# A Nanobody against Pyruvate Kinase: Substitutions at the Interface

The target is pyruvate kinase from Bacillaceae, possibly a single domain of it, and the binder is a nanobody. Residues are numbered sequentially along each chain shown.

Target sequence: MRNGVYTIDSIEKGQAKLLWREDESVEELMPIEKLGDAAKEGDLVRIESSETDVKIEFLKEETESIKEKIKAIKEQLLKRNQ

Starting nanobody: QVQLQESGGGLVQAGGSLRLSCAASGRISSIDLWGWFRQAPGKEREFVAAIGSGSGDTNYADSVKGRFTISRDNAKNTVYLQMNSLKPEDTAVYYCAAVIVTLRGDVGVYWGQGTQVTVSS

Computed backbone of the complex, before any changes:
Amino acid sequence: MRNGVYTIDSIEKGQAKLLWREDESVEELMPIEKLGDAAKEGDLVRIESSETDVKIEFLKEETESIKEKIKAIKEQLLKRNQ
Amino acid sequence: QVQLQESGGGLVQAGGSLRLSCAASGRISSIDLWGWFRQAPGKEREFVAAIGSGSGDTNYADSVKGRFTISRDNAKNTVYLQMNSLKPEDTAVYYCAAVIVTLRGDVGVYWGQGTQVTVSS
Repeated sequence: MRNGVYTIDSIEKGQAKLLWREDESVEELMPIEKLGDAAKEGDLVRIESSETDVKIEFLKEETESIKEKIKAIKEQLLKRNQ
Repeated sequence: QVQLQESGGGLVQAGGSLRLSCAASGRISSIDLWGWFRQAPGKEREFVAAIGSGSGDTNYADSVKGRFTISRDNAKNTVYLQMNSLKPEDTAVYYCAAVIVTLRGDVGVYWGQGTQVTVSS
């Protein structure tokens, strides 16, 4: 799988679907066991693949920043206070 | 950079259904939020539906809840709006929008050109 930052798009039947942030038409499936118990949909992960191993780093600060910005946009869309 | 193109609009009788599509092309990074908006003649553009990342991350305007369903197919860089139980009041030009947030936190908002939906009684 390509190195770089992925979004966890969905988790179903023990499989996580990862979308490559450089081009989200690039999908990868990963067993949830490799990501660990804390993995959630919407999390960003940096992946480094080798011939024998896959290293996974959760990008917590970037994940929260994006989630906060999207939440603010959605709140603005859904309501107006006068 | 990113171009959005809506399709699937047309003329339909009240009570009918339509499915709108919006496809992104160009150099597309991860889209963090898709939205559908509409504008009827002489009115302001209004929010219809949004879908973000993750399961169940949807929001609807009260006027369409229970009748419209937003969904996305990320492999195709496409968002859909399934519109059921259409009413004449749903007549409008429908626009899709995409929001991309970079890892640096910059926000980009992109709009389509619109597709006409006309609901006749």

Every effect on binding reported here comes from a computed interface score, not an experiment, and the structures are likewise modelled.

## 1. Serine 29 to phenylalanine

Versus the baseline, which is at first the starting nanobody, the serine 29 to phenylalanine variant is probably an equally good binder, so the baseline keeps its serine. Residue 29 sits in CDR1, beside a charged loop of the target. Serine only grazes the target's Arg21, Glu22 and Glu24, and in the model phenylalanine does no more than that. The likely reason is that a larger hydrophobic ring gains little while its contacts stay this light.

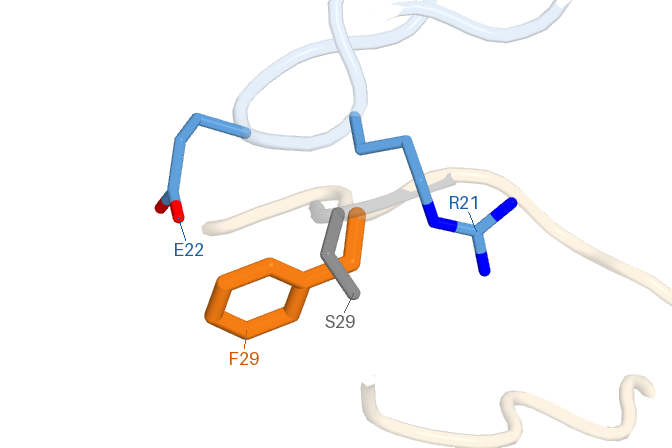
Close-up of serine 29 to phenylalanine, with the old side chain in gray, the new one in orange, and the target's Arg21 and Glu22 in blue. Each close-up shows one of several predicted models, with close polar atoms joined by dashes; some don't hold up in repeat predictions, and the text doesn't count them.

## 2. Serine 29 to phenylalanine, valine 101 to isoleucine

For serine 29 to phenylalanine combined with valine 101 to isoleucine, the predicted affinity annotation is an improvement over the baseline, and both substitutions are carried forward. Residue 101 lies in CDR3, over a target helix. Valine's backbone hydrogen-bonds to the target's Arg21 while its side chain rests on Ile66 and Ile70. Isoleucine keeps all of this and reaches Lys69 as well. Phe29 now lies against Glu22. Elsewhere, the binder's Asn59 gains contact with Lys74 and its Leu33 loses Ile70.

Phenylalanine 29 alone is predicted to be neutral, so the larger hydrophobic side chain at 101 is the likelier source of the gain, although it is not tested by itself.

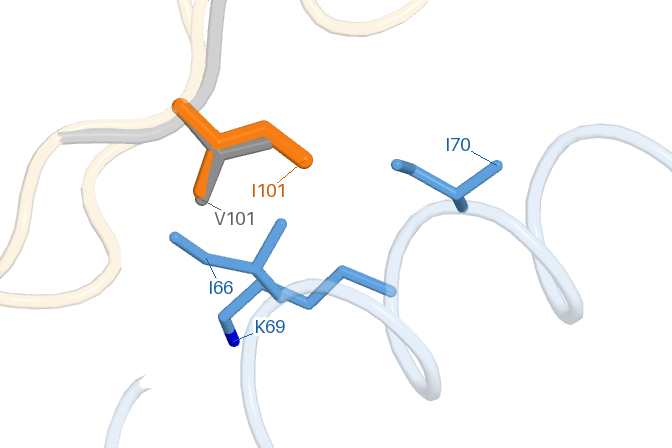
Close-up of valine 101 to isoleucine beside the target's Ile66, Lys69 and Ile70.

## 3. Serine 30 to glycine, glycine 52 to alanine, threonine 102 to isoleucine

My guess is that serine 30 to glycine, glycine 52 to alanine and threonine 102 to isoleucine together weaken binding severely, as the prediction has it; the baseline stands. In the baseline, Ser30 of CDR1 shares a backbone-to-backbone hydrogen bond with the target's Arg21 and lies against that residue. Gly52 of CDR2 is only lightly in touch with Lys74, and Thr102 of CDR3 with Ile66.

The variant has no reliable predicted placement on the target, so its new contacts cannot be read. Glycine does remove the side chain that meets Arg21, which may contribute, but the three substitutions arrive together and none can be singled out.

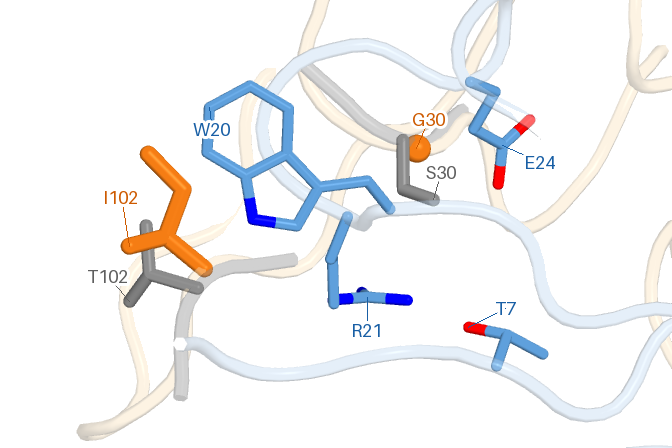
Close-up of serine 30 to glycine and threonine 102 to isoleucine, with the target's Thr7, Trp20, Arg21 and Glu24.

## 4. Valine 99 to isoleucine

Next to the baseline, the valine 99 to isoleucine variant is predicted to bind the target equally well, and valine is retained. Residue 99 is in CDR3, near Ile73 on the target helix. Valine makes slight contact there, whereas isoleucine settles firmly against the same residue. Both side chains are hydrophobic and suit an isoleucine neighbor, so the small increase in size probably adds too little to matter.

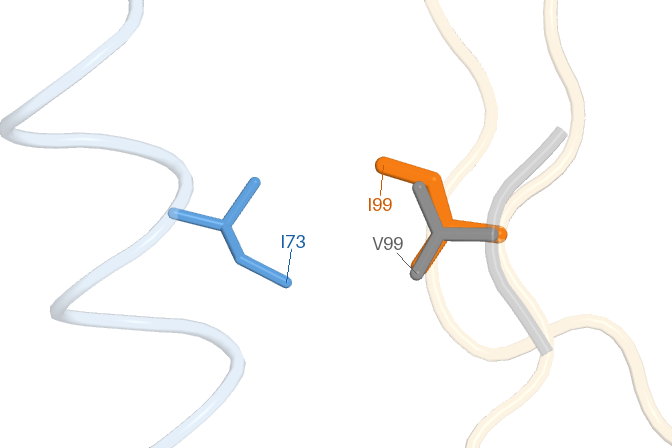
Close-up of valine 99 to isoleucine beside the target's Ile73.

## 5. Glycine 105 to isoleucine

If this binder is edited by glycine 105 to isoleucine, it is expected to bind the target far less strongly, and the baseline is unchanged. Glycine 105, in CDR3, has no side chain and comes only lightly into contact with the target's Lys69. With isoleucine the model finds no dependable arrangement of the two proteins, so there are no new contacts to compare. A plausible reason is that a stiff, branched side chain does not fit where glycine leaves room.

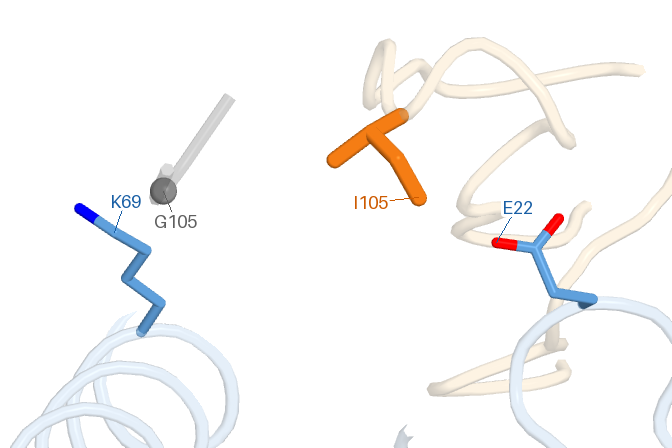
Close-up of glycine 105 to isoleucine, with the variant laid onto the earlier design's pose and the target's Glu22 and Lys69 shown.

## 6. Threonine 102 to isoleucine, leucine 103 to phenylalanine

The pair threonine 102 to isoleucine and leucine 103 to phenylalanine is classified, by prediction, as strongly affinity-reducing, and neither is kept. Both residues belong to CDR3. Thr102 brushes the target's Ile66, while Leu103 lies against Val5 on a target strand, a natural match of two hydrophobic side chains. The variant's placement is too uncertain to show what replaces these contacts.

Phenylalanine is bulkier than leucine and may crowd this spot. Threonine 102 to isoleucine, however, also takes part in the third round's loss, and neither round separates it from its companions.

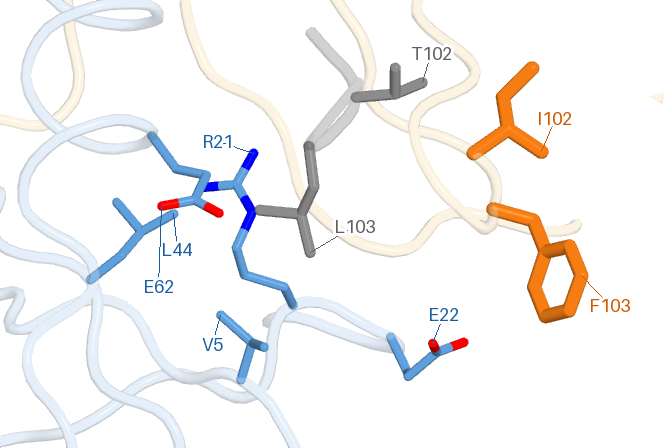
Close-up of threonine 102 to isoleucine and leucine 103 to phenylalanine, with the variant laid onto the earlier design's pose and the target's Val5, Arg21, Glu22, Leu44 and Glu62 shown.

## 7. Arginine 27 to histidine

Versus the baseline, the arginine 27 to histidine variant is probably an equally good binder, and arginine stays for now. Residue 27 is at the start of CDR1, near the target's Glu22. Arginine's charge suits a glutamate in principle, but the modelled contact is marginal, and histidine makes no lasting contact at all. Giving up so weak an interaction presumably costs little.

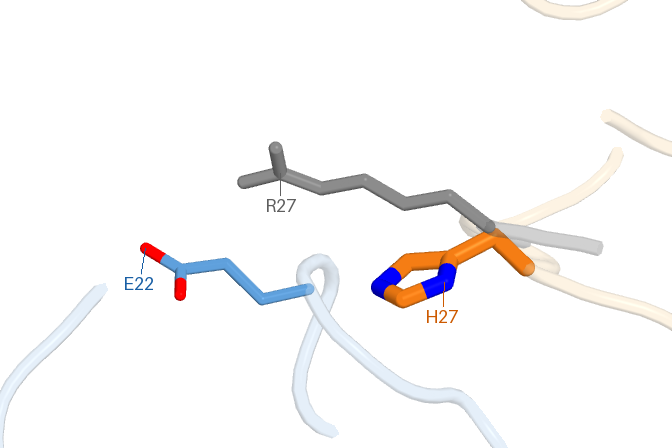
Close-up of arginine 27 to histidine near the target's Glu22.

## 8. Glycine 105 to methionine

For glycine 105 to methionine, the predicted affinity annotation is no departure from the baseline, which keeps its glycine. In place of glycine's faint contact with the target's Lys69, methionine lies against Thr7, Gly42 and Ile66. The nanobody also adopts a different pose, so the two sets of contacts are not directly comparable. Methionine is long but unbranched and flexible, which may explain why it is tolerated where isoleucine is not.

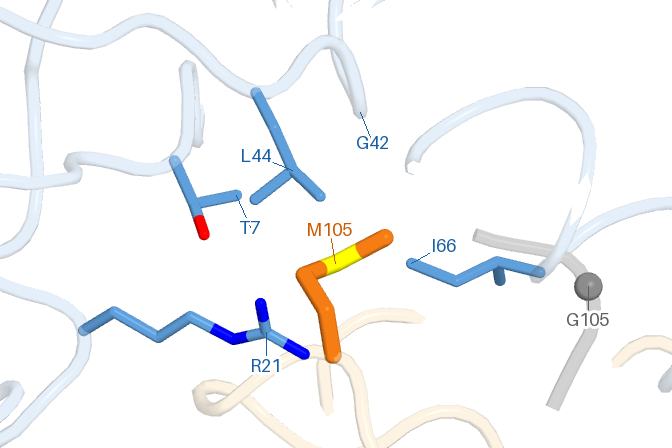
Close-up of glycine 105 to methionine, with the old binder laid onto the new pose and the target's Thr7, Arg21, Gly42, Leu44 and Ile66 shown.

## 9. Arginine 27 to histidine, serine 30 to tyrosine, aspartate 106 to glutamate

My guess is that arginine 27 to histidine, serine 30 to tyrosine and aspartate 106 to glutamate together strengthen binding, in line with the prediction, and all three enter the baseline. The largest change in contacts is at residue 30. Serine meets only Arg21, whereas tyrosine spreads over the target's Thr7, Leu19, Arg21 and Glu24, hydrogen-bonds to Asp9, and keeps the backbone-to-backbone bond with Arg21. His27 now hydrogen-bonds to the backbone of Glu22, and the binder's Ile28 gains a backbone-to-backbone bond with Glu24. Residue 106, in CDR3, has no steady contact with the target before or after.

A tyrosine offers both an aromatic surface and a polar hydroxyl, which suits this mixed patch. It is the likeliest contributor, but the round does not isolate it.

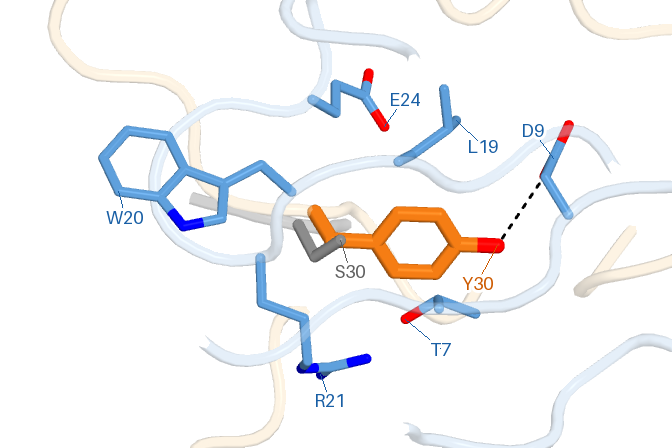
Close-up of serine 30 to tyrosine among the target's Thr7, Asp9, Leu19, Trp20, Arg21 and Glu24.

## 10. Phenylalanine 29 to leucine

Next to the baseline, the phenylalanine 29 to leucine variant is predicted to bind the target equally well, and phenylalanine remains. Either side chain lies against the target's Glu22. The backbone bond between the binder's Ile28 and Glu24 disappears from the model, without a visible penalty in the prediction. An aromatic ring is apparently not required here, which agrees with the neutral result of the first round.

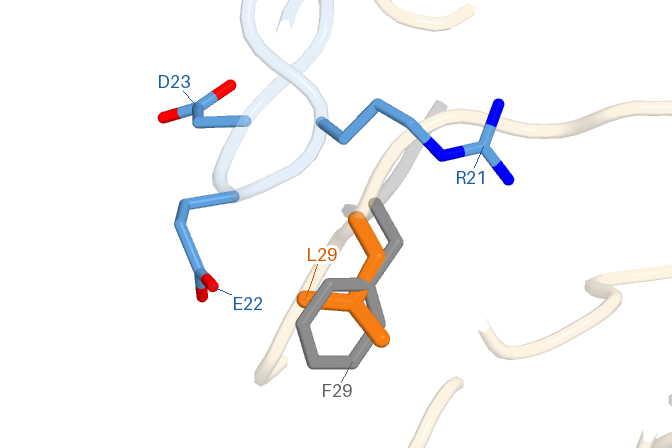
Close-up of phenylalanine 29 to leucine near the target's Arg21, Glu22 and Asp23.

## 11. Glycine 105 to tryptophan

If this binder is edited by glycine 105 to tryptophan, it is expected to bind the target far less strongly, so glycine stays. Only the light contact between glycine and the target's Lys69 is known, since the variant yields no trustworthy pose. Tryptophan is large and rigid, and probably meets the same difficulty as isoleucine, while the more flexible methionine escapes it.

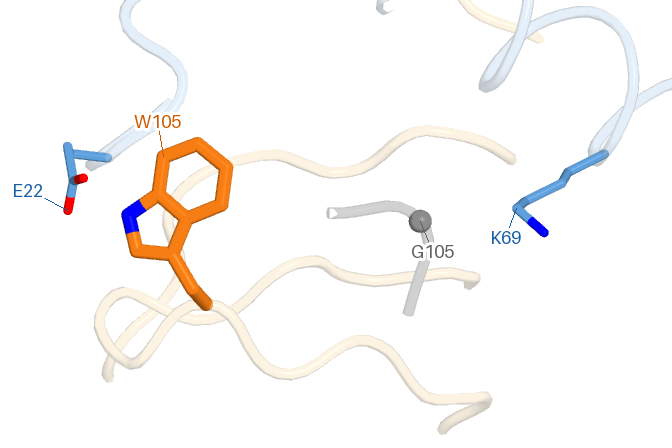
Close-up of glycine 105 to tryptophan, with the variant laid onto the earlier design's pose and the target's Glu22 and Lys69 shown.

## 12. Tyrosine 30 to arginine, isoleucine 101 to glutamate, valine 107 to isoleucine

The combination of tyrosine 30 to arginine, isoleucine 101 to glutamate and valine 107 to isoleucine is classified, by prediction, as strongly affinity-reducing, and the baseline is kept. Arg30 forms a salt bridge with the target's Asp9 and hydrogen-bonds to its backbone, but gives up tyrosine's contacts with Thr7, Leu19, Arg21 and Glu24. Glu101 forms a salt bridge with Arg21, yet loses the backbone bond to that residue and the contacts with Ile66, Lys69 and Ile70. Ile107, in CDR3, rests on Ile70 and Ile73, where valine had only slight contact with Lys69 and Ile73.

The whole pose shifts, and the backbone bonds from the binder's Ile28 and Ile31 to Glu24 are lost. New charge pairs probably do not repay the lost hydrophobic and aromatic contact, though the shares of the three substitutions remain unknown.

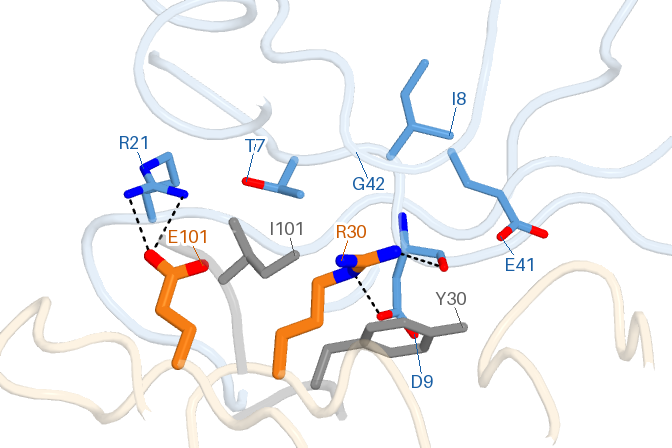
Close-up of tyrosine 30 to arginine and isoleucine 101 to glutamate, with the old binder laid onto the new pose and the target's Thr7, Ile8, Asp9, Arg21, Glu41 and Gly42 shown.

## 13. Isoleucine 101 to proline, leucine 103 to isoleucine, valine 107 to methionine

Versus the baseline, the variant with isoleucine 101 to proline, leucine 103 to isoleucine and valine 107 to methionine is probably a much weaker binder, and none of the three is adopted. The baseline's Ile101 combines a backbone bond to the target's Arg21 with hydrophobic contact on the helix, and Leu103 covers Val5. What becomes of these contacts is unclear, because the variant's pose cannot be trusted. Proline is smaller than isoleucine and stiffens the backbone, which may disturb both roles of residue 101, but the other two substitutions could share the blame.

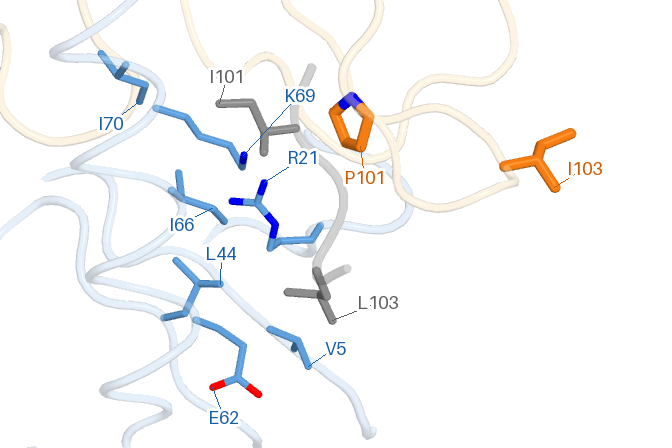
Close-up of isoleucine 101 to proline and leucine 103 to isoleucine, with the variant laid onto the earlier design's pose and the target's Val5, Arg21, Leu44, Glu62, Ile66, Lys69 and Ile70 shown.

## 14. Tyrosine 30 to asparagine

For tyrosine 30 to asparagine, the predicted affinity annotation is a decline from the baseline, and tyrosine is kept. Asparagine is well supplied with polar contacts: it hydrogen-bonds to the target's Thr7, Arg21 and Glu24 and retains the backbone-to-backbone bond with Arg21. It loses the hydrogen bond to Asp9 and the contact with Leu19. Around it, Phe29 leaves Glu22, Ile28 loses its bond with Glu24, and the binder's Asn74 loses its bond to Asp9, while Val107 gains contact with Lys69.

This is a single substitution, so the predicted loss belongs to residue 30. Asparagine's small polar side chain probably cannot replace the broad aromatic surface of tyrosine.

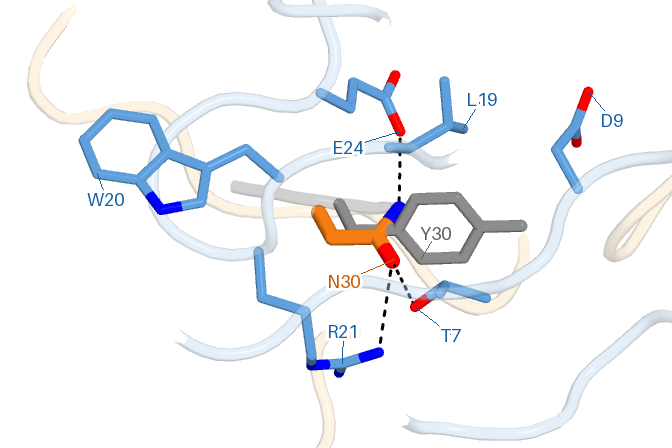
Close-up of tyrosine 30 to asparagine among the target's Thr7, Asp9, Leu19, Trp20, Arg21 and Glu24.

## 15. Valine 109 to aspartate

My guess is that valine 109 to aspartate strengthens binding greatly, as the prediction indicates, and aspartate joins the baseline. Residue 109 is at the end of CDR3 and has no steady contact with the target as either valine or aspartate. The changes appear elsewhere. Tyr30 now also touches the target's Asp9, and the backbone of the binder's Asp57 bonds to Lys74. Arg72 exchanges its salt bridge with Glu24 for a hydrogen bond to the backbone of Asp9, and Asn74 loses its bond to Asp9 and its contact with Leu19.

These mixed gains and losses do not explain so large a predicted effect, and its cause remains open.

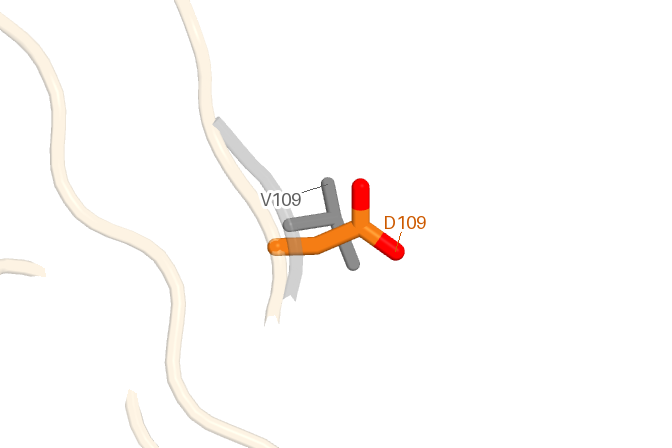
Close-up of valine 109 to aspartate, with no target residue close enough to be drawn.

## 16. Serine 53 to alanine

Next to the baseline, the serine 53 to alanine variant is predicted to bind the target equally well, and serine stays. Residue 53, in CDR2, skims the target's Asp9, Glu41 and Gly42, and alanine does the same. Serine's hydroxyl has no modelled hydrogen bond to the target, so its removal probably forfeits nothing.

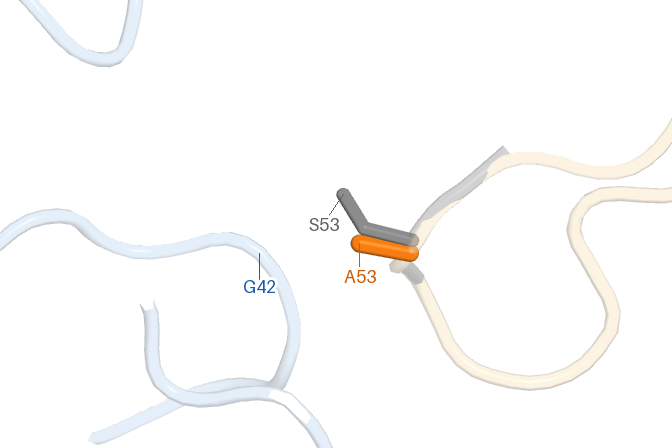
Close-up of serine 53 to alanine near the target's Gly42.

## 17. Tryptophan 34 to histidine, glycine 105 to tryptophan

If this binder is edited by tryptophan 34 to histidine and glycine 105 to tryptophan, it is expected to bind the target far less strongly, and the baseline is unaltered. Trp34, in CDR1, makes only passing contact with the target's Glu24, and Gly105 with Lys69. No believable pose emerges for the variant. Tryptophan at 105 alone already brings a large predicted loss, again plausibly through its bulk, so the effect of histidine 34 cannot be judged.

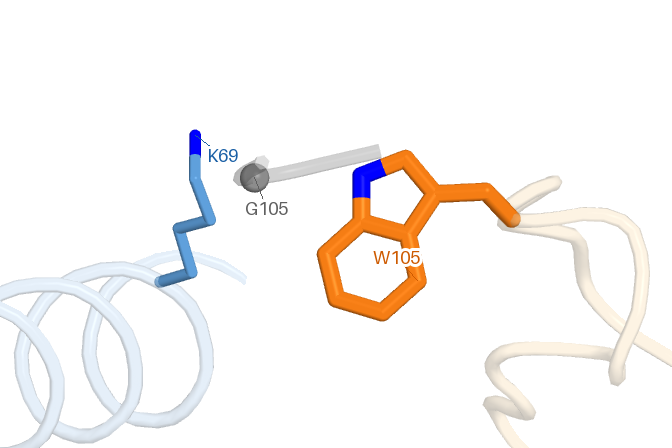
Close-up of glycine 105 to tryptophan, with the variant laid onto the earlier design's pose and the target's Lys69 shown.

## The resulting design

The best design overall is the one from round 15, predicted to bind far better than the starting nanobody. It carries histidine 27, phenylalanine 29, tyrosine 30, isoleucine 101, glutamate 106 and aspartate 109.

Final nanobody: QVQLQESGGGLVQAGGSLRLSCAASGHIFYIDLWGWFRQAPGKEREFVAAIGSGSGDTNYADSVKGRFTISRDNAKNTVYLQMNSLKPEDTAVYYCAAVIITLRGEVGDYWGQGTQVTVSS

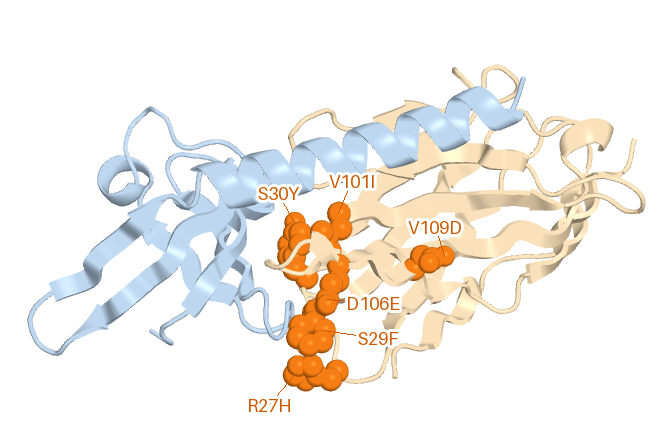
The whole final complex, with the target in pale blue, the binder in pale orange, and the side chains that differ from the start as orange spheres.

## What this target wants from a binder

The predictions favor a binder that joins hydrophobic contact on the target's helix to polar and aromatic contact on its neighboring strands and charged loop. Position 30 carries much of the second part. Tyrosine is favored there, and asparagine, though rich in hydrogen bonds, is predicted to be worse. Arginine and glycine appear only in losing combinations, so their own effects are uncertain.

Position 101 favors a hydrophobic side chain, with isoleucine probably better than valine, facing Ile66 and Lys69 while its backbone holds Arg21. Glutamate and proline are best avoided there, though both were tested only in company. Leucine 103, against Val5, is also worth keeping, with the same reservation about phenylalanine and isoleucine.

Opposite charges complete the modelled interface: the binder's Asp32 pairs with the target's Arg21, Asp57 with Lys74, and Arg72 with Asp9. None of these three binder residues is varied, so their importance is inferred from contacts alone.

Position 105 calls for glycine or, at no predicted gain, flexible methionine; isoleucine and tryptophan are to be avoided. Positions 27, 29, 53 and 99 tolerate the single substitutions tried. Aspartate at 109 is strongly favored for reasons the contacts do not reveal, a reminder that a residue away from the target can still matter to the prediction.